# A nanobody against an MpsC domain protein, substitution by substitution

Our target was the Na+-translocating membrane potential-generating system MpsC domain-containing protein from Candidatus Epulonipiscium sp.

The target sequence: MKQNKEKLSKIIDEILTYLFSIGATDISVRVQEKEKEFIVHIQSDFALGHEKKIKQMSKFLNVPRQRDMEEYYWNLTGTSHVGKELFVVGIMIDRVEISTEGQQLEIYLYRQK

The starting nanobody, numbered sequentially along its chain: QVQLQESGGGLVQAGDSLRLSCAASGRDLSSYFMGWFRQAPGKEREFVAASGFRTYYTDSVKGRFTISRNNAKNTVYLQMNSLKPEDTAVYYCVAILLFSSDFSSLEANVDYWGQGTQVTVSS

A model of the two together, with the target as the first chain:
Amino acid sequence: MKQNKEKLSKIIDEILTYLFSIGATDISVRVQEKEKEFIVHIQSDFALGHEKKIKQMSKFLNVPRQRDMEEYYWNLTGTSHVGKELFVVGIMIDRVEISTEGQQLEIYLYRQK
Amino acid sequence: QVQLQESGGGLVQAGDSLRLSCAASGRDLSSYFMGWFRQAPGKEREFVAASGFRTYYTDSVKGRFTISRNNAKNTVYLQMNSLKPEDTAVYYCVAILLFSSDFSSLEANVDYWGQGTQVTVSS
Repeated sequence: MKQNKEKLSKIIDEILTYLFSIGATDISVRVQEKEKEFIVHIQSDFALGHEKKIKQMSKFLNVPRQRDMEEYYWNLTGTSHVGKELFVVGIMIDRVEISTEGQQLEIYLYRQK
Repeated sequence: QVQLQESGGGLVQAGDSLRLSCAASGRDLSSYFMGWFRQAPGKEREFVAASGFRTYYTDSVKGRFTISRNNAKNTVYLQMNSLKPEDTAVYYCVAILLFSSDFSSLEANVDYWGQGTQVTVSS
């Protein structure tokens, strides 16, 4: 699939948008291309009082990947899907692991090629 | 629904080893941290170990217990070496979607609990 990196970029964009909405001020993103998958590692702070939103993010991102819906969503013209579509991001990824330590969070996101 | 089934508990003597297993069924738990809590008689439940991208251990078991995971079999294992009487407890398999690596509020964030398996270490 030629569009894997473009899709990955949009996945990261939506996650960054969500992190800003919970008060992130320092975000790092590392993308690694492996033989069979991409691994995205995100480290971020968040503001006090957003713990429920972090749990909500983990639930939205923890849905089974759906390749048919991924292709449908990707091919829509003019879709206004910004900022509130973590559920849609979840159907585009194979798994995610989210952990916190104090006011820091860490995300590992996996997408098979 | 989701079921976590523990096995491998029993009665052993101090210094012995045990291996606990936990088989998960009912949904894909690959995005969950899987691990173990324990509850000694008369005490609160405490975190023991968890496996995700990294492994985590409570201080009292570091170097003696090893957690491992087979995602293809949807199973997590706890190898417990050099057992001590203070390790006596019911051991619960857990699945946690949002893990707190400083262990704060971790029990309240557990999404699925197993039924527990008794480990008794006699002196």

All the structures and outcomes that follow were predicted by computation, and none was measured in an experiment.

## D111R

Should D111R be made, the prediction said, recognition of the target would deteriorate sharply. The binder's Asp111, in CDR3, had only grazed target Lys55, and with arginine there the complex could not be modelled reliably. One plausible reading is that even a glancing contact can matter when a positive charge replaces a negative one beside a lysine. The starting sequence remained the current lead.

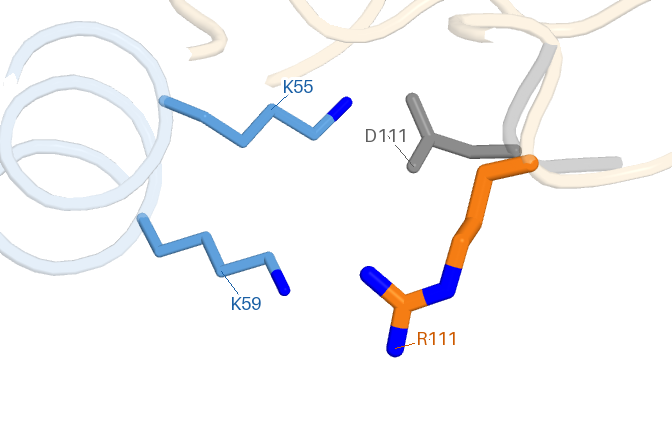
D111R laid onto the earlier pose near target Lys55 and Lys59, with the old side chain gray, the new one orange and target residues blue. Throughout, dashed lines are the polar contacts of just the one model drawn; only those that persist from model to model count as bonds in the text.

## G52H/F99N

Benchmarked against the current lead, the G52H/F99N design ranked far lower for predicted binding. In the binder's CDR3, Phe99 had made backbone-to-backbone hydrogen bonds with target Ile98 and Thr100 and rested on target Ser99, while Gly52 in its CDR2 just reached target Glu97. No dependable pose emerged afterward. Histidine may have crowded the interface, or asparagine unsettled the backbone pairing; we could not separate the two.

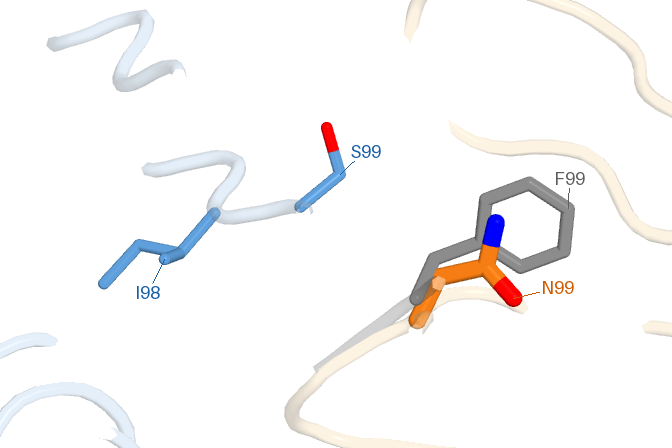
F99N beside target Ile98 and Ser99.

## L97S

In this binder, L97S was predicted to reduce binding greatly. Leu97 of CDR3 had lain against target Ser58, Lys59 and Asn62, at the end of a helix, and the serine design could not be placed with confidence. Notice that those partners are all polar. Their carbon atoms can still support a leucine, and serine was probably too small to cover them.

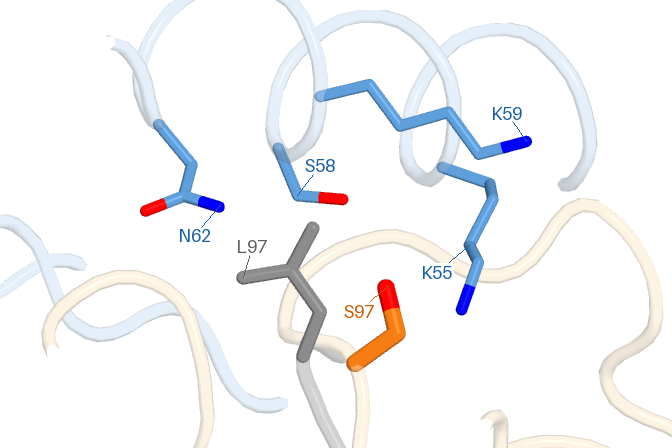
L97S superimposed on the earlier pose, with target Lys55, Ser58, Lys59 and Asn62.

## L98S

L98S probably impaired binding, according to the model. The binder's Leu98, also in CDR3, had touched Ile54 and Lys55 on the target's helix and Ile98 on its strand. Serine kept only the lysine, and binder Phe99 lost its backbone bond to target Ile98. New hydrogen bonds elsewhere apparently did not make up for uncovering the hydrophobic isoleucines.

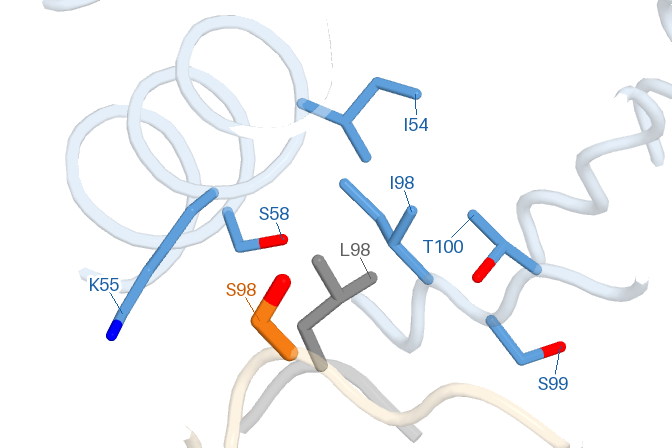
L98S among target residues including Ile54, Lys55 and Ile98.

## F53Y/R54S

With F53Y/R54S made in CDR2, recognition of the target was expected to deteriorate. The binder's Tyr53 kept the backbone hydrogen bond to target Glu97 and the packing against target Tyr108, but lost target Tyr110. Its Arg54 had formed a salt bridge with target Glu106 and a hydrogen bond to target Tyr108, whereas serine found no lasting partner. The missing charge pair is a likely cause, though neither substitution was tested alone.

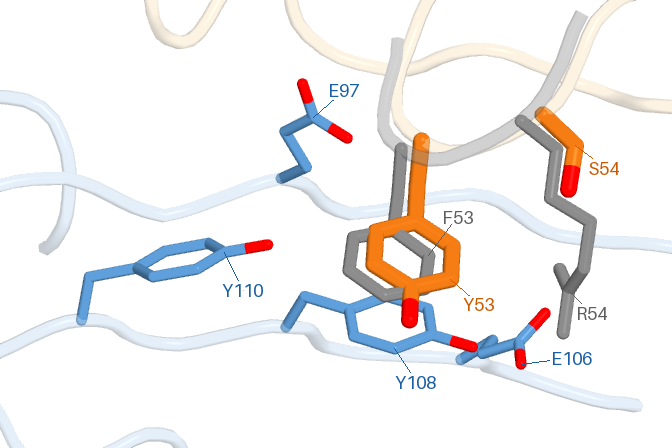
F53Y/R54S with target Glu97, Glu106, Tyr108 and Tyr110.

## Y32N/S101L

Set against the current lead, Y32N/S101L ranked much lower for computed binding. In CDR1, Asn32 gained a hydrogen bond to target Asn62, which tyrosine had only brushed. In CDR3, Leu101 kept the backbone pairing with target Thr100 but lacked serine's additional hydrogen bonds to that backbone and to target Glu101. Binder Leu97 also came away from target Ser58 and Lys59. Losing the serine hydroxyl may have hurt, but either substitution could have contributed.

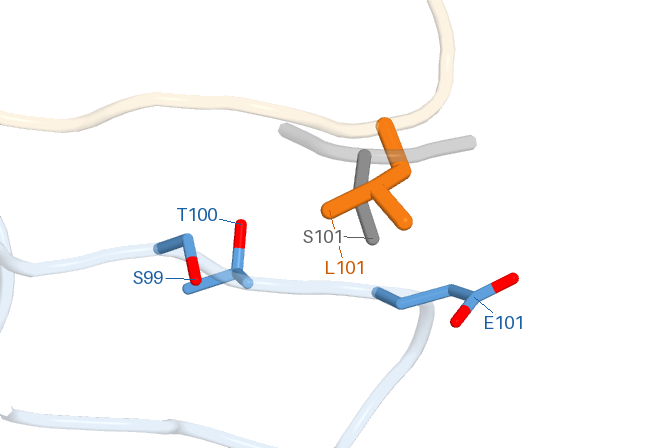
S101L alongside target Ser99, Thr100 and Glu101.

## F33I/D102I

In this nanobody, F33I/D102I severely reduced predicted binding. Phe33 of CDR1 had spread over target Glu97, Ile98 and Ser99, while Asp102 of CDR3 touched target Glu101 and hydrogen-bonded to the backbone of target Gly102. An aromatic face and a polar contact were removed together, and without a trustworthy complex we could not tell which mattered more.

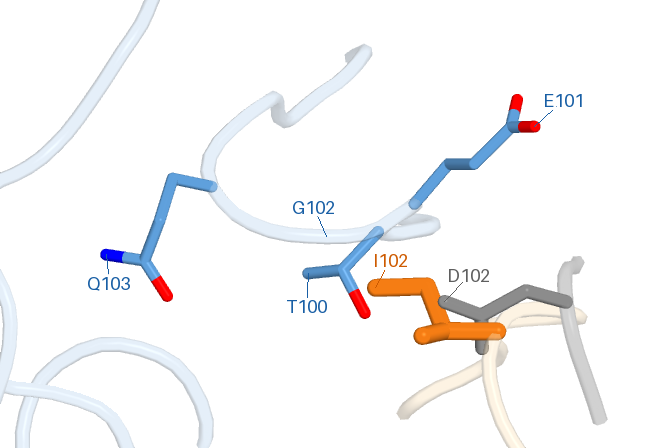
D102I placed on the earlier pose, near target Thr100, Glu101, Gly102 and Gln103.

## L98F

L98F probably weakened binding, by the calculation. The binder's new ring still met target Ile54 and Lys55, but traded target Ile98 for Thr100. Next door, binder Leu97 lost its hold on target Ser58 and Lys59. So being hydrophobic did not seem sufficient here: leucine's branched shape may have fitted between helix and strand better than a flat ring.

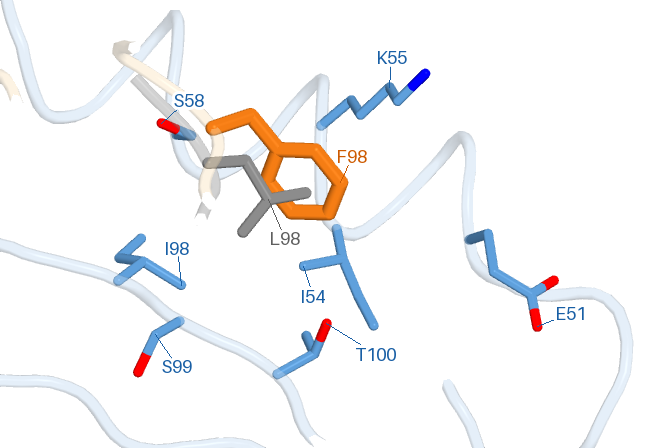
L98F with target neighbors including Ile54, Lys55, Ile98 and Thr100.

## F33V

Should F33V be made, the model indicated, recognition would suffer. Where the binder's phenylalanine had covered target Glu97 through Ser99, valine reached only Glu97. CDR3 loosened too, with Phe99 losing its backbone bond to target Ile98 and Ser101 its side-chain bond to the backbone of target Thr100. This suggested that a broad side chain at binder position 33 both covered the strand and supported the neighboring loop.

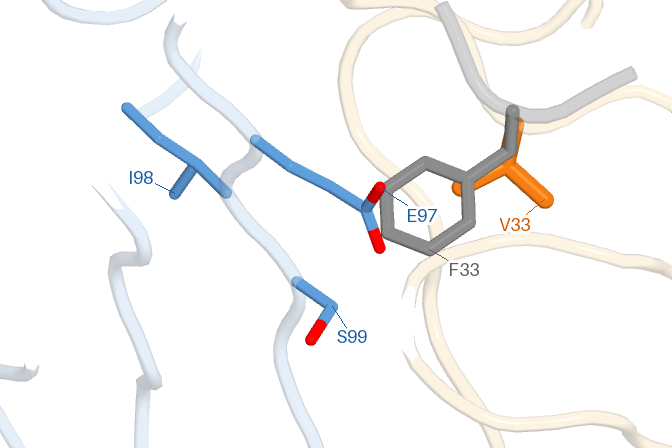
F33V against target Glu97, Ile98 and Ser99.

## R27K/S31D

Compared with the current lead, the R27K/S31D design ranked lower for modelled binding. Both positions lie in CDR1. Lys27 gave up arginine's faint contact with target Asn62. Asp31 kept the hydrogen bond to the backbone of target Val96 and added packing against target Asn62, Arg95 and Val96, while binder Phe33 lost target Ile98. This mixture of gains and losses did not clearly explain the decline.

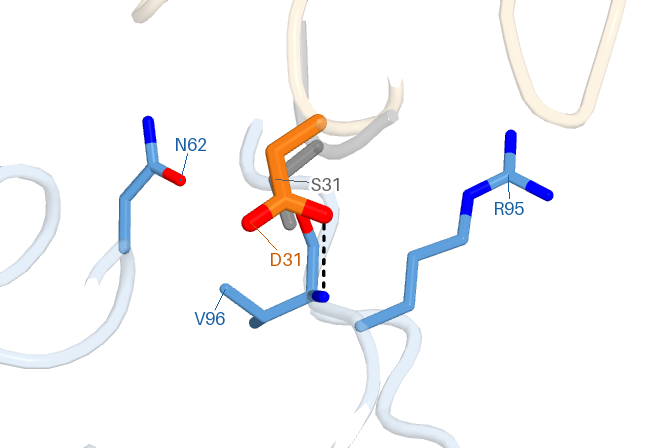
S31D near target Asn62, Arg95 and Val96.

## Y32K/L98F

In this binder, Y32K/L98F was computed to reduce binding. Its Lys32, like the tyrosine before it, hardly met target Asn62. Its Phe98 this time kept all of leucine's partners and added target Ser58 and Thr100. Yet hydrogen bonds disappeared elsewhere, including those from binder Ser31 and the Ser101 side chain to the target's backbone. The extra packing may have come at the expense of alignment along the strand.

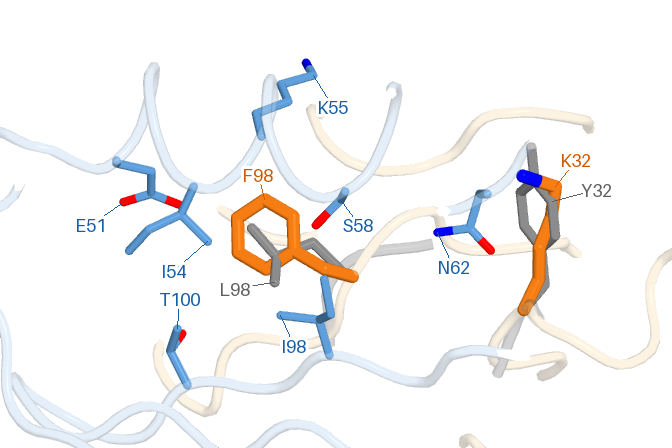
Y32K/L98F with target residues including Ile54, Lys55, Ser58, Asn62, Ile98 and Thr100.

## G52K/D102K

G52K/D102K probably impaired binding badly, the prediction suggested, and no credible pose was found. Binder Gly52 had sat near target Glu97, and binder Asp102 against target Glu101, so you might have expected lysines to be welcome. Opposite charges help only if the side chains fit, however. Lysine may have lacked room at the glycine site, or the aspartate's bond to target Gly102 may have been missed.

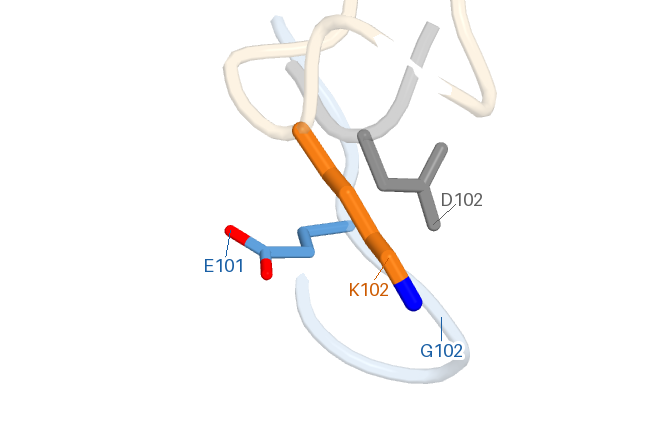
D102K next to target Glu101 and Gly102.

## G52D

With G52D alone, recognition of the target was predicted to deteriorate steeply. The binder's glycine had made only marginal contact with target Glu97, yet its replacement left the placement of the nanobody uncertain. Repulsion between acids could have contributed. Since the designs carrying histidine and lysine here also fared very poorly, albeit with second substitutions, lack of space was the simpler shared explanation.

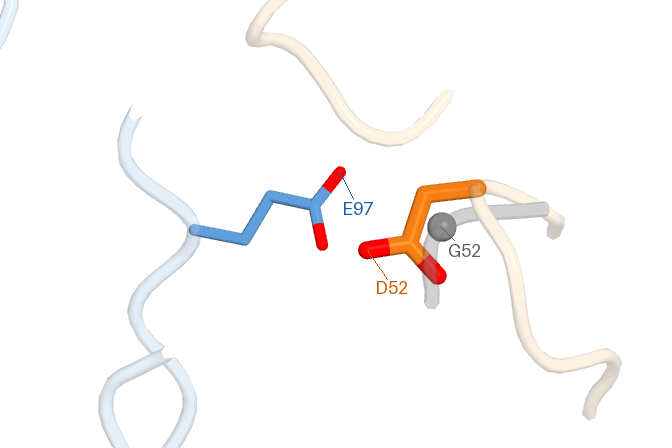
G52D beside target Glu97.

## F33W

Benchmarked against the current lead, still the starting sequence, F33W ranked higher for predicted binding. The binder's Trp33 stayed against target Ser99 and replaced phenylalanine's packing on target Glu97 and Ile98 with a hydrogen bond to the Ile98 backbone. Binder Phe53 gained target Glu97 and Ser99 and left Tyr110, while binder Arg54 lost its bond to target Tyr108.

Tryptophan offers a broad ring together with an NH donor, a combination that neither phenylalanine nor valine has, and that plausibly suited an accessible strand backbone. This design became the current lead.

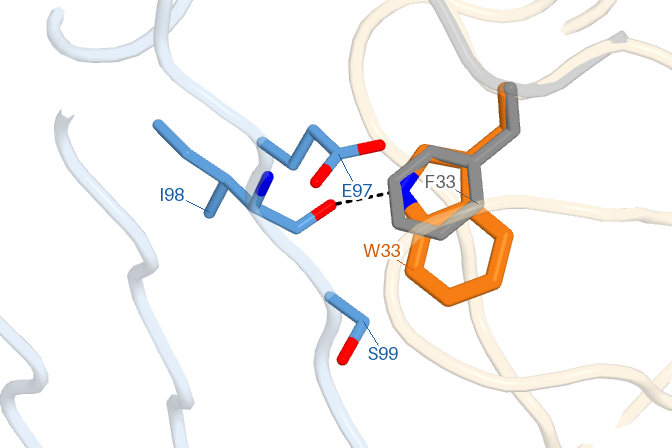
F33W with target Glu97, Ile98 and Ser99.

## S31N

In the binder now carrying Trp33, S31N boosted predicted binding. Asn31 in CDR1 preserved serine's hydrogen bonds to target Asn62 and the Val96 backbone, and added packing against target Asn62 and Arg95. Binder Tyr32 also gained a hydrogen bond to target Asn62, and binder Asp102 one to the backbone of target Gly102. The longer, neutral amide seemed well suited to spanning the target's loop and strand. F33W/S31N went forward as the current lead.

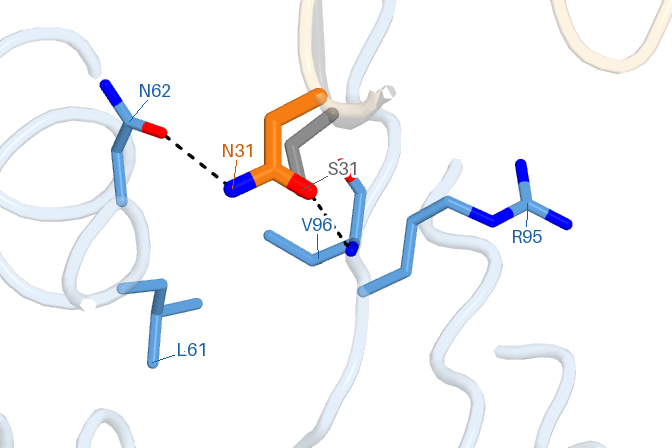
S31N among target Leu61, Asn62, Arg95 and Val96.

## N31Y/L98M

N31Y/L98M probably did great harm to binding, as modelled. It replaced both the binder's amide linking target Asn62 and Val96 and its leucine against target Ile54, Lys55 and Ile98. No reliable arrangement came back, so the new contacts were unknown. Tyrosine's bulk or methionine's flexibility could each have played a part, and the current lead stood.

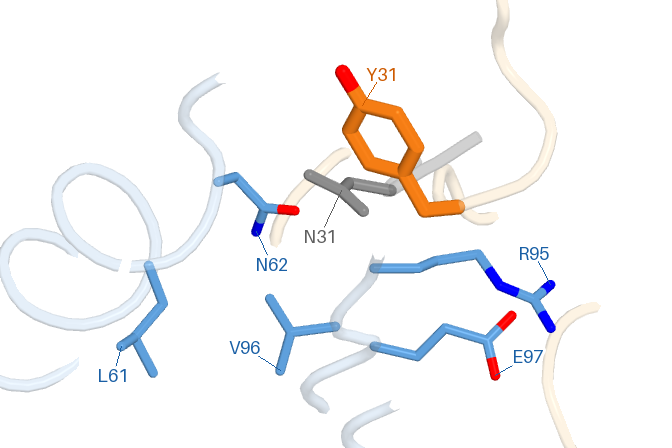
N31Y near target Leu61, Asn62, Arg95, Val96 and Glu97.

## S30N/S100T

Should S30N/S100T be made, the calculation said, recognition would improve. In CDR1, Asn30 retained serine's packing against target Arg95 and added a hydrogen bond to the backbone of target Asp94. In CDR3, Ser100 had scarcely reached the target's Thr100; the binder's new threonine hydrogen-bonded to both its backbone and its side chain. Binder Asn31 shed some packing.

New bonds at both ends of this stretch of target strand may have secured the nanobody, although neither substitution could be credited alone. Both joined the current lead.

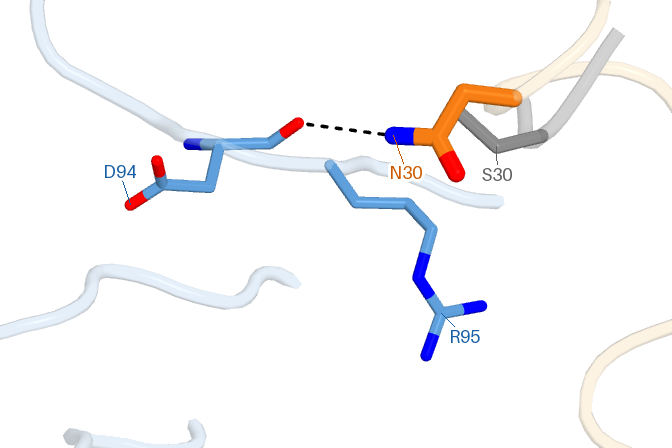
S30N beside target Asp94 and Arg95.

## L98W

Next to that lead, the L98W design ranked lower for expected binding and was set aside. The binder's tryptophan kept target Ile54 and Lys55, reached target Glu51 and hydrogen-bonded to target Thr100, but lost target Ile98. Serine and the lone phenylalanine substitution had lost that contact too. Because Y32K/L98F kept it and still fell behind, overall fit seemed a safer explanation than any single contact.

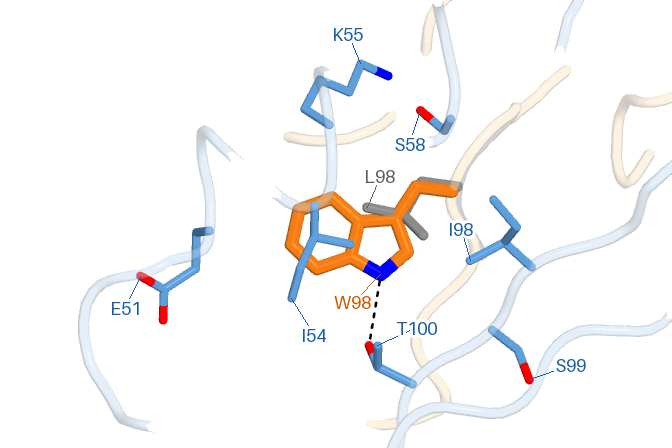
L98W with target residues including Glu51, Ile54, Lys55, Ile98 and Thr100.

## N31Y

In this binder, N31Y by itself was predicted to reduce binding. The tyrosine leaned on target Asn62 without asparagine's hydrogen bonds to that residue or to the backbone of target Val96, and binder Tyr32 lost its own bond to target Asn62. Bonds gained elsewhere, to target Lys55, Ser58 and Asn62, apparently did not compensate. The ring was probably too large to make the same short bridge, and Asn31 stayed.

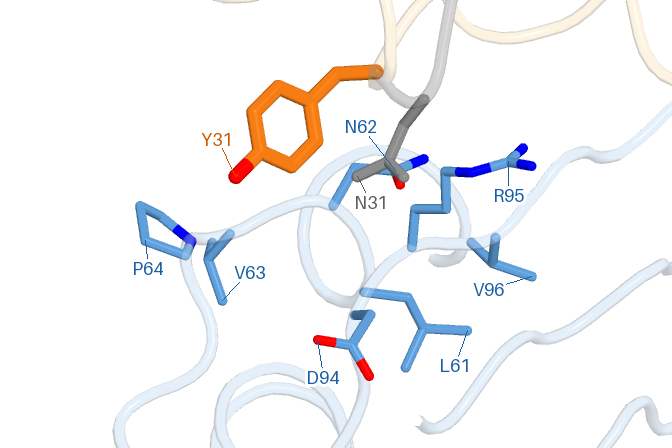
N31Y amid target residues including Leu61, Asn62, Asp94, Arg95 and Val96.

## The final design and what this target wants

The best design overall carried S30N/S31N/F33W/S100T. It ranked far above the start for predicted binding, and its interface was modelled with confidence.

Its sequence: QVQLQESGGGLVQAGDSLRLSCAASGRDLNNYWMGWFRQAPGKEREFVAASGFRTYYTDSVKGRFTISRNNAKNTVYLQMNSLKPEDTAVYYCVAILLFTSDFSSLEANVDYWGQGTQVTVSS

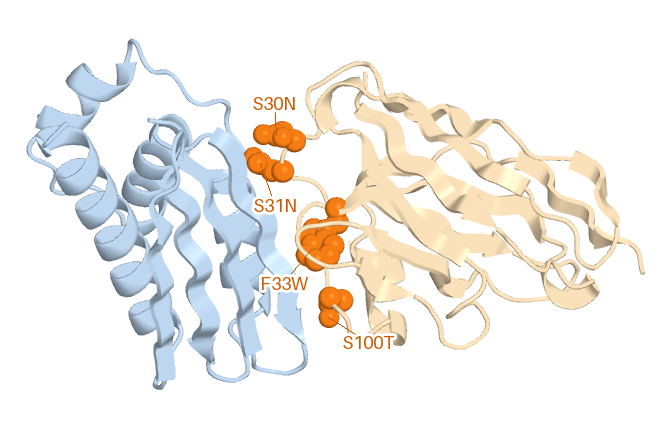
The whole final complex, with the target pale blue, the binder pale orange and the side chains that differ from the start as orange spheres.

So what did the predictions favor? Chiefly, they favored hydrogen bonds along the target's backbone from Asp94 to Gly102. The binder's CDR1 supplied these through compact amides at Asn30 and Asn31 and a large aromatic donor at Trp33, with Asn31 and Tyr32 also holding target Asn62. Its CDR3 continued the line through the backbones of Phe99 and Ser101 and the small polar residues Thr100 and Asp102.

Toward the target's helix, the predictions preferred leucines at binder positions 97 and 98. The favored design also kept its aromatic Phe53 over the target's strands, and salt bridges from its Arg54 to target Glu106 and from its Asp111 to target Lys55.

They argued against replacing the binder's Gly52, reversing the charge at 111, shrinking 33 or 97, putting serine or a ring at 98, or putting tyrosine at 31. The case for keeping binder positions 32, 53, 54, 99, 101 and 102 was less direct, as was that for Asn30 and Thr100, since these changed only in pairs. On the whole, the predictions favored modest enlargements that added polar contacts along the strand while leaving the leucine packing intact.